# Minibinder variants against an SMI1/KNR4 family protein

The target is an SMI1/KNR4 family protein from Bacillales.

Target sequence: MWKEFVTAISNEYHFGNPASKTDVTQLQVELNVELTKELVGLFSETNGIFDYYHCPLIWSAKQVLEDNLFFRNFEEYQDLYMPFDNLLFFSDAGNGDLFCYAITKNGTIEKTDIYVWNHEDDSRIWVASSLQDYIEGWLTGRISV

Starting binder sequence: MKHKYILEFALINPEEGTKRYLAVAELKEELTKDDVLKIGQKVVEQTGAEGAIVIVEDVEEVN

Predicted starting complex, target first:
Amino acid sequence: MWKEFVTAISNEYHFGNPASKTDVTQLQVELNVELTKELVGLFSETNGIFDYYHCPLIWSAKQVLEDNLFFRNFEEYQDLYMPFDNLLFFSDAGNGDLFCYAITKNGTIEKTDIYVWNHEDDSRIWVASSLQDYIEGWLTGRISV
Amino acid sequence: MKHKYILEFALINPEEGTKRYLAVAELKEELTKDDVLKIGQKVVEQTGAEGAIVIVEDVEEVN
């Protein structure tokens, strides 16, 4: 499903083993978030999606946990940026910009809309209507930073 | 006692099209219409979208 979808667009990416259910549960508990069904489905197929040059298309479950915790807890960002605890970052653009969902009340992601956080001006601009739309847009160049 | 909001704005510019922006605000008191206008103006200034029509499309309190 997800592996075939990506491979139909580009052959420059590789996949890993499925993310463990323990890792996915841990990230949801520690970030106080319920992942979207599409992202859970992706992790059930592969623990992230990567190219051979260090540009992830989708972070591993551990990277999602670790980098979101970093952004939420790094005190030097608190005077520079709007809060990050209402975002779930899952990938990067390679220039410091990060792709994310919006986390709303009760730790839910109510919409599948995807935004890019611009590290230079702190904007959170909509780029895609879903994870599938994001992957297609990024890989075809329709979405760029 | 803090009130936290997620806001989504549409910035409509005839030359650049429409862009959707997400903003997060933490306030001492409940959000007013004046607060929404000020937040929208700050988004315009931050992004360089002067002259855009600003429409608030969604407001949600989160805690």

All structures here are computer models, and the binding effects estimated from them have not been tested by experiment.

Variant 1. The first mutation was glutamate 8 to tyrosine, in the binder's first strand. Glu8 had formed a salt bridge with target Lys111 and a hydrogen bond with target Tyr115. The variant outperformed the starting design in silico and became the parent, the design on which further mutations were made. Tyr8 lay against both target residues, suggesting that a broad ring suits this surface better than a charge. Binder Lys19, Leu22 and Ala23 also gained contacts, while binder Glu60 lost its salt bridge to target Lys105.

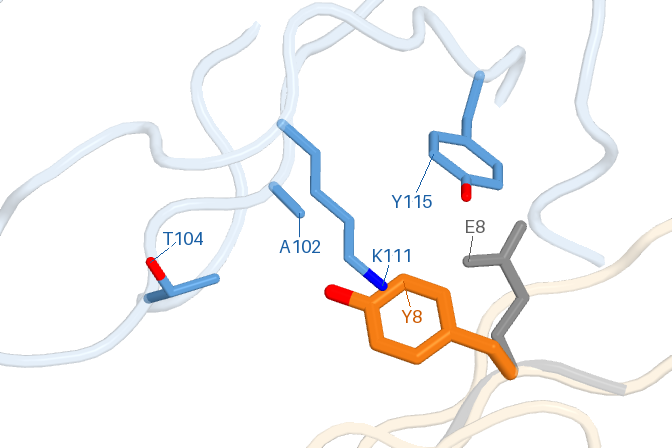
Glutamate 8 to tyrosine near target Lys111 and Tyr115, with the old side chain gray, the new one orange and target residues blue. Dashes in these pictures mark polar contacts in a single prediction; the description keeps to bonds found in a majority of the models.

Variant 2. Binder Ile6, in the first strand, rested on target Asn86 and Thr104. With isoleucine 6 to leucine, the design roughly matched the parent in silico, and the parent was kept. Leu6 touched the same residues, so the site seems to accept either isomer, although binder Lys19 and Leu22 lost some contacts.

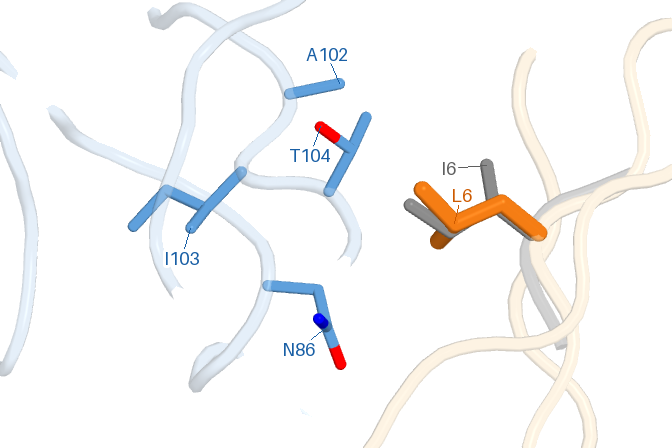
Isoleucine 6 to leucine beside target Asn86 and Thr104.

Variant 3. Isoleucine 6 to tyrosine was combined with leucine 22 to lysine. Ile6 had touched target Asn86 and Thr104. Leu22, in the second strand, had nestled against target Leu87, Tyr115 and Arg124, and shared a backbone hydrogen bond with Arg124. This variant underperformed the parent by a wide margin in silico and could not be placed reliably on the target. A charge in a largely nonpolar site, a bulky ring at position 6, or both may have been responsible.

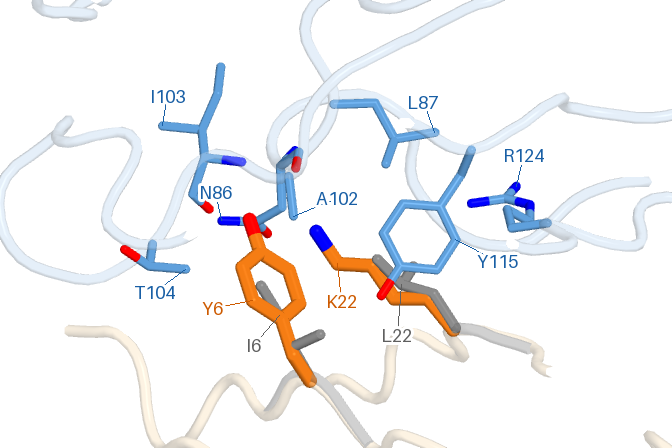
Isoleucine 6 to tyrosine and leucine 22 to lysine, overlaid on the parent's pose near target Asn86, Leu87, Thr104 and Tyr115.

Variant 4. The mutations were tyrosine 8 to aspartate and tyrosine 21 to arginine. Tyr8 had covered target Lys111 and Tyr115, while Tyr21, in the second strand, had leaned on target Ser123 and Ile125. In silico the pair greatly underperformed the parent, leaving the binding mode uncertain. Replacing both rings with charged groups probably removed useful packing, but their effects could not be separated.

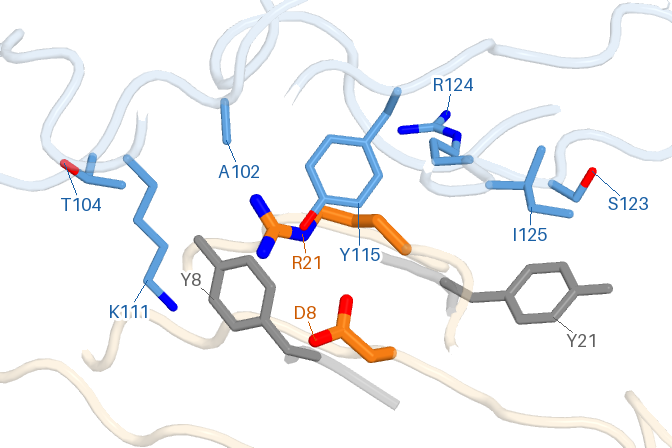
Tyrosine 8 to aspartate and tyrosine 21 to arginine, overlaid on the parent's pose near target Lys111, Tyr115, Ser123 and Ile125.

Variant 5. Tyrosine 8 to methionine replaced the ring lying on target Lys111 and Tyr115. The result underperformed the parent heavily in silico. Met8 only grazed Tyr115, and the contacts that binder Lys19, Leu22 and Ala23 had gained in variant 1 disappeared. Hydrophobicity alone seems insufficient here, since methionine offers neither a flat ring nor glutamate's polar bonds.

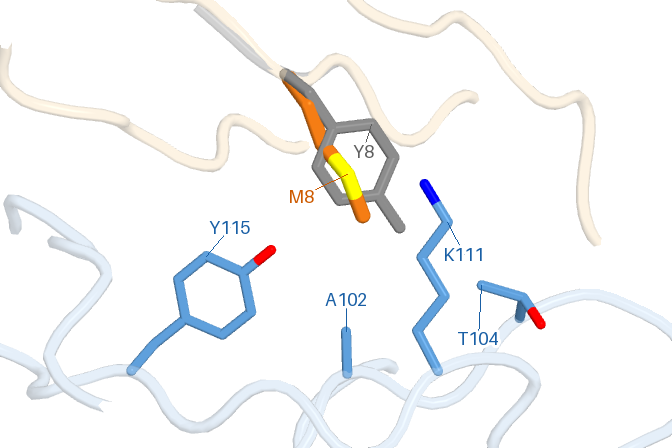
Tyrosine 8 to methionine near target Lys111 and Tyr115.

Variant 6. In the binder's helix, threonine 47 to glutamine lengthened a side chain that had only brushed target Asp121 and Ser123. The variant ran about level with the parent in silico and was not carried forward. Gln47 hydrogen-bonded to Asp121, but lost contacts at binder Lys19, Tyr21 and Ala23 may have offset that gain.

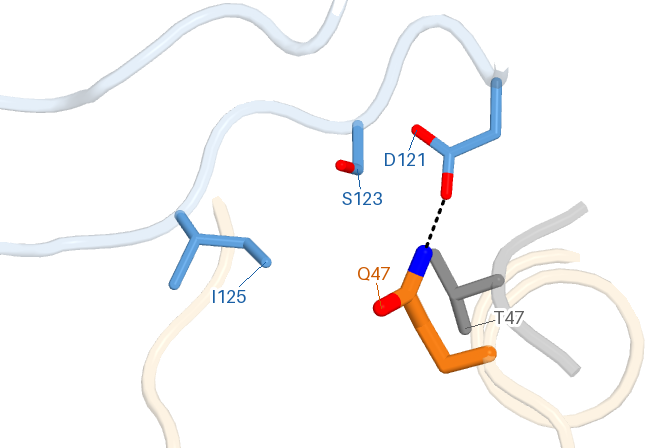
Threonine 47 to glutamine near target Asp121 and Ser123.

Variant 7. The same helix position, at the fringe of target Asp121 and Ser123, received threonine 47 to asparagine. This design substantially underperformed the parent in silico. Asn47 skimmed those residues and target Ile125, which binder Lys19 no longer touched. Such small contact changes do not explain the drop, though asparagine's low helix propensity might have contributed.

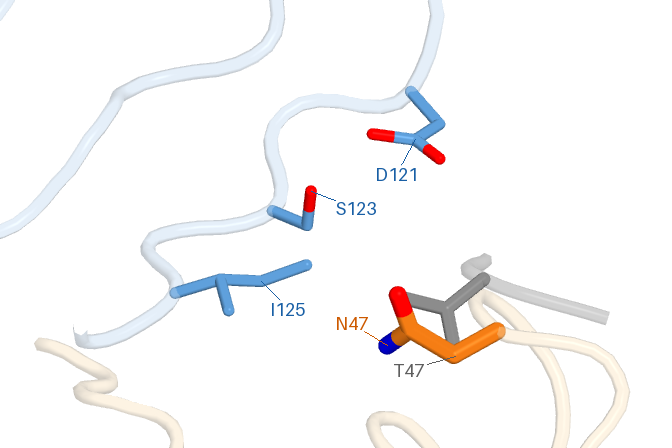
Threonine 47 to asparagine near target Asp121, Ser123 and Ile125.

Variant 8. Arginine 20 to leucine and leucine 22 to tryptophan both altered the second strand. Arg20 had lain against target Trp126 and Leu22 against target Leu87, Tyr115 and Arg124, with backbone hydrogen bonds to Trp126 and Arg124 respectively. The double mutant underperformed the parent severely in silico, and no dependable complex emerged. Tryptophan may be too large to let the binder and target strands pair, although losing Arg20 could also have mattered.

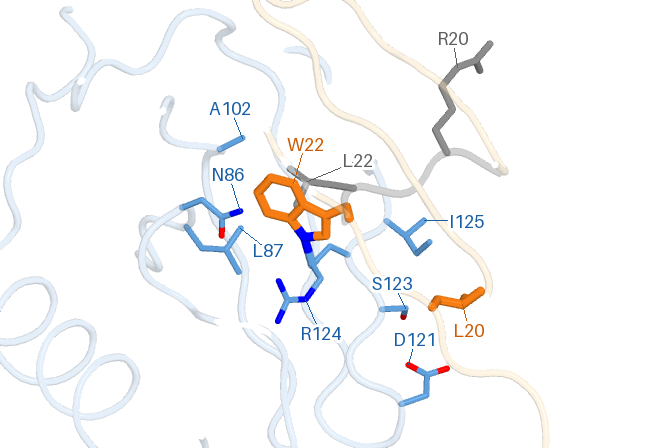
Arginine 20 to leucine and leucine 22 to tryptophan near target Leu87, Ala102, Arg124 and Ile125.

Variant 9. Leucine 22 to serine shortened the side chain seated among target Leu87, Tyr115 and Arg124. On its own, this mutation greatly underperformed the parent in silico, and the binder's position became uncertain. Serine can make the same backbone hydrogen bond, so the likely cause was the loss of leucine's nonpolar bulk.

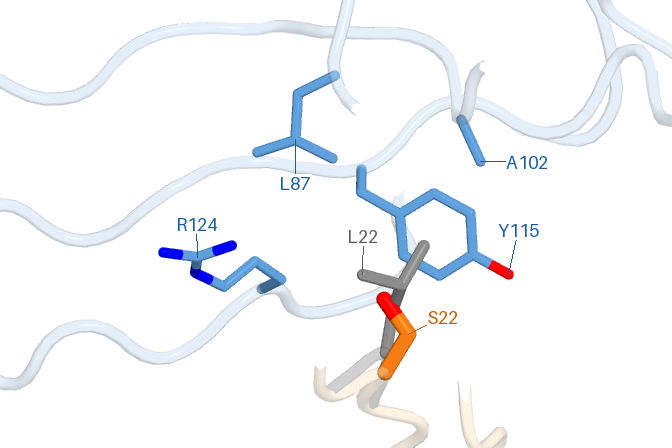
Leucine 22 to serine, overlaid on the parent's pose near target Leu87, Tyr115 and Arg124.

Variant 10. Alanine 23 to valine, in the second strand, came with threonine 47 to valine, in the helix. Ala23 had touched target Met82, and Thr47 had made glancing contact with target Asp121 and Ser123. Together they outperformed the parent in silico, and both were carried forward. Each valine kept its predecessor's partners. Binder Lys4 gained contact with target Pro83, and binder Gln46 hydrogen-bonded to the backbone of target Asp121 and Asp122. Valine favors strands and offers Met82 more nonpolar surface, but neither mutation was tried alone.

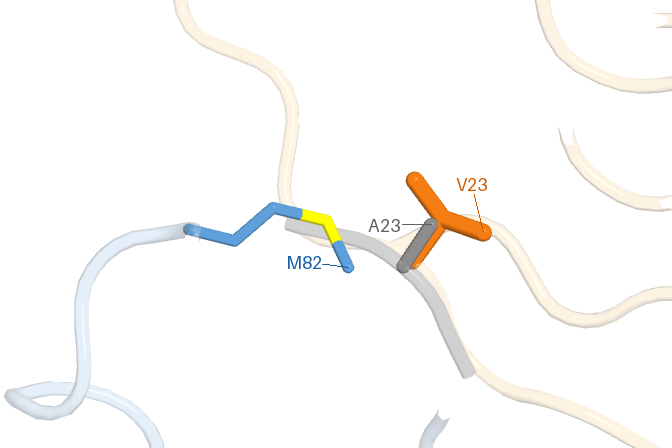
Alanine 23 to valine beside target Met82.

Variant 11. Leucine 22 to isoleucine was paired with glutamate 60 to proline. Leu22 had contacted target Leu87, Tyr115 and Arg124. Glu60, in the third strand, had touched target Thr104 and sat near the like charge of target Glu110. In silico the variant underperformed the parent by far, with no trustworthy placement on the target. Isoleucine branches nearer the backbone and may fit poorly, while proline lacks a backbone amide hydrogen and may have disrupted the binder's sheet.

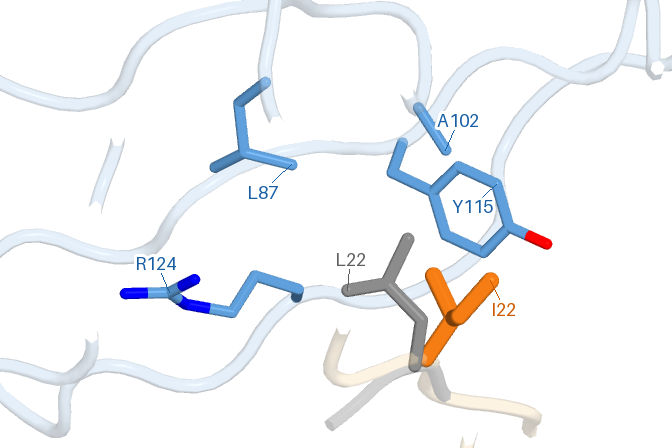
Leucine 22 to isoleucine, overlaid on the parent's pose near target Leu87, Tyr115 and Arg124.

Variant 12. The helix received lysine 33 to glutamate and glutamine 46 to methionine. Lys33 had no persistent target contact, whereas Gln46 had touched target Ser123 and hydrogen-bonded to the backbone of target Asp121 and Asp122. The combination outperformed the parent in silico and replaced it. Glu33 also stayed clear of the target, and Met46 kept only the Ser123 contact. The contacts do not account for the gain, which could have come from either mutation.

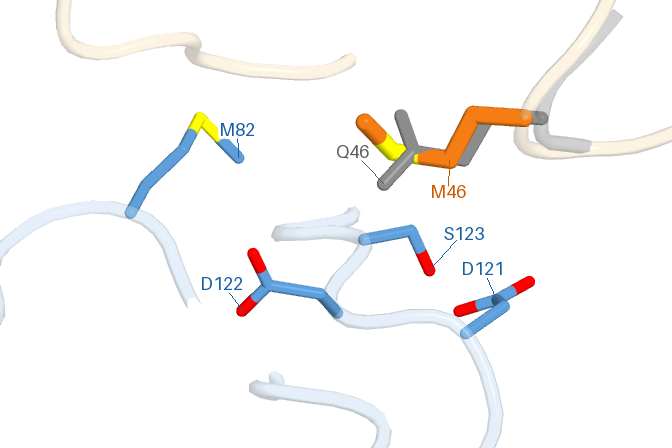
Glutamine 46 to methionine near target Asp121, Asp122 and Ser123.

Variant 13. Tyrosine 8 to aspartate, now made alone, removed the ring from target Lys111 and Tyr115. It underperformed the parent in silico. Asp8 formed a salt bridge with Lys111 and a hydrogen bond with Tyr115, as the original glutamate had, while contacts elsewhere were both gained and lost. These polar bonds apparently could not replace the ring's packing. The complex was still well defined, hinting that binder Arg21 contributed to variant 4's result, although the parents differed.

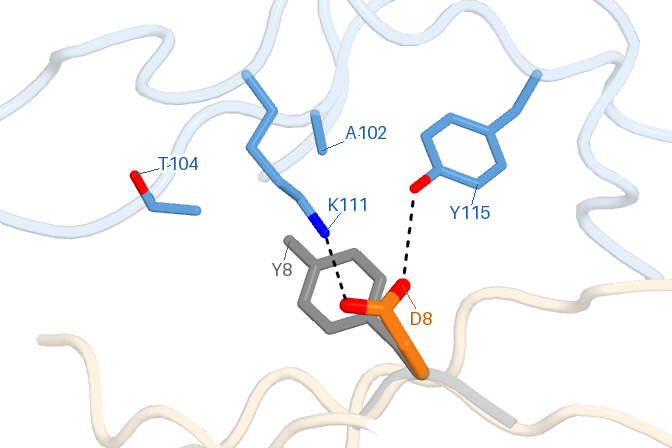
Tyrosine 8 to aspartate near target Lys111 and Tyr115.

Variant 14. Methionine 46 to isoleucine accompanied aspartate 58 to glutamate. Met46 had rested on target Ser123, and Asp58, in the third strand, had formed a salt bridge with target Lys111. This pair underperformed the parent sharply in silico. Glu58 preserved the bridge, but Ile46 touched target Asp121 instead of Ser123. Binder Leu22 lost target Leu87, and binder Glu26 gained target Pro83. A branched residue at 46 may have shifted the fit, though the longer acid at 58 cannot be ruled out.

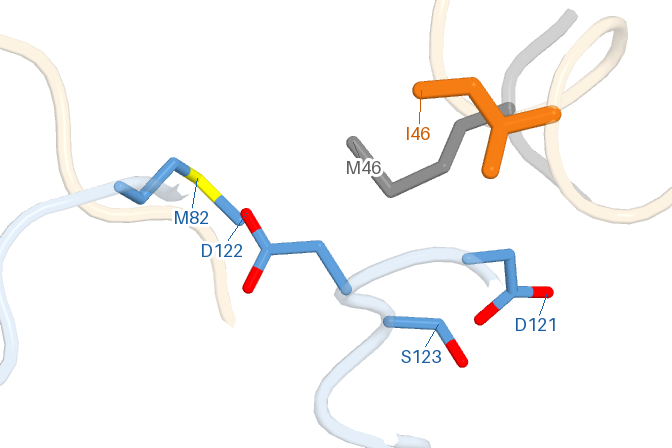
Methionine 46 to isoleucine near target Asp121 and Ser123.

Variant 15. Tyrosine 8 to methionine was joined by leucine 22 to tyrosine. Both original residues had touched target Tyr115, with Tyr8 also reaching target Lys111 and Leu22 reaching target Leu87 and Arg124. The variant underperformed the parent by a large margin in silico and had no reliable docked arrangement. Met8 had already been costly alone, so any crowding by Tyr22 remained conjecture.

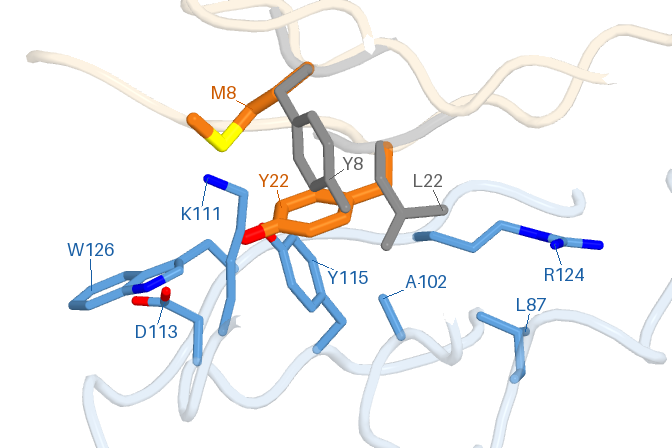
Tyrosine 8 to methionine and leucine 22 to tyrosine, overlaid on the parent's pose near target Leu87, Lys111, Tyr115 and Arg124.

Variant 16. The mutations were methionine 46 to leucine and asparagine 63 to glutamate. Met46 had touched target Ser123, and Asn63, at the binder's C-terminus, had lightly brushed target Lys105. In silico, the design greatly underperformed the parent. Leu46 contacted target Asp121 as well as Ser123, Glu63 found no lasting partner, and binder Glu26 gained target Pro83. As in variant 14, a branched nonpolar residue met the acidic Asp121, possibly a poor match, but the second mutation again left the cause open.

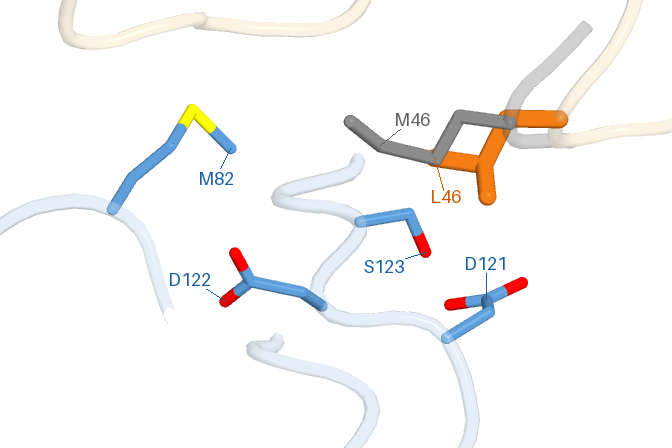
Methionine 46 to leucine near target Asp121 and Ser123.

The best design overall was variant 12, which carried Tyr8, Val23, Glu33, Met46 and Val47. It far outperformed the starting design in silico, and its interface was predicted with confidence.

Final binder sequence: MKHKYILYFALINPEEGTKRYLVVAELKEELTEDDVLKIGQKVVEMVGAEGAIVIVEDVEEVN

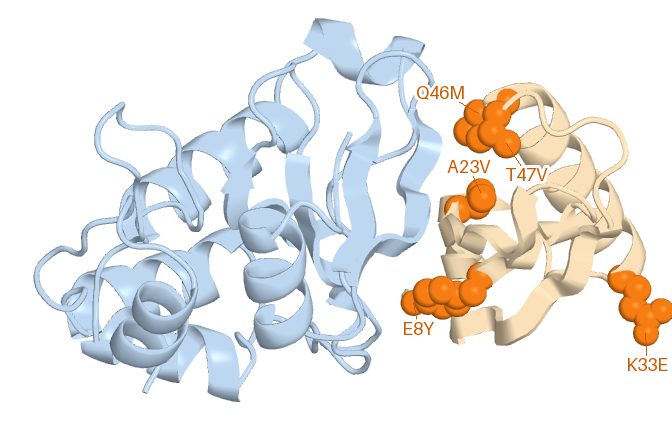
The final complex, with the target pale blue, the binder pale orange and the side chains that differ from the start as orange spheres.

The predictions favor a binder whose second strand pairs with the target's, through backbone hydrogen bonds from binder Arg20 and Leu22 to target Trp126 and Arg124. They favor leucine at binder position 22, against target Leu87, Tyr115 and Arg124. Every variant replacing it fared far worse, although only serine was tried alone. At binder position 8, tyrosine across target Lys111 and Tyr115 is preferred to an acid or methionine, while position 6 accepts isoleucine or leucine near target Asn86.

Support from paired mutations is less direct. It favors binder Val23 against target Met82, Val47 and unbranched Met46 near target Ser123, and keeping Tyr21 against target Ser123 and Ile125. Salt bridges from binder Lys4 to target Asp85 and binder Asp58 to target Lys111 persisted, though their value was never isolated. The models argue most directly against serine at binder position 22, methionine or aspartate at 8, and asparagine at 47, and more tentatively against branched side chains at 46.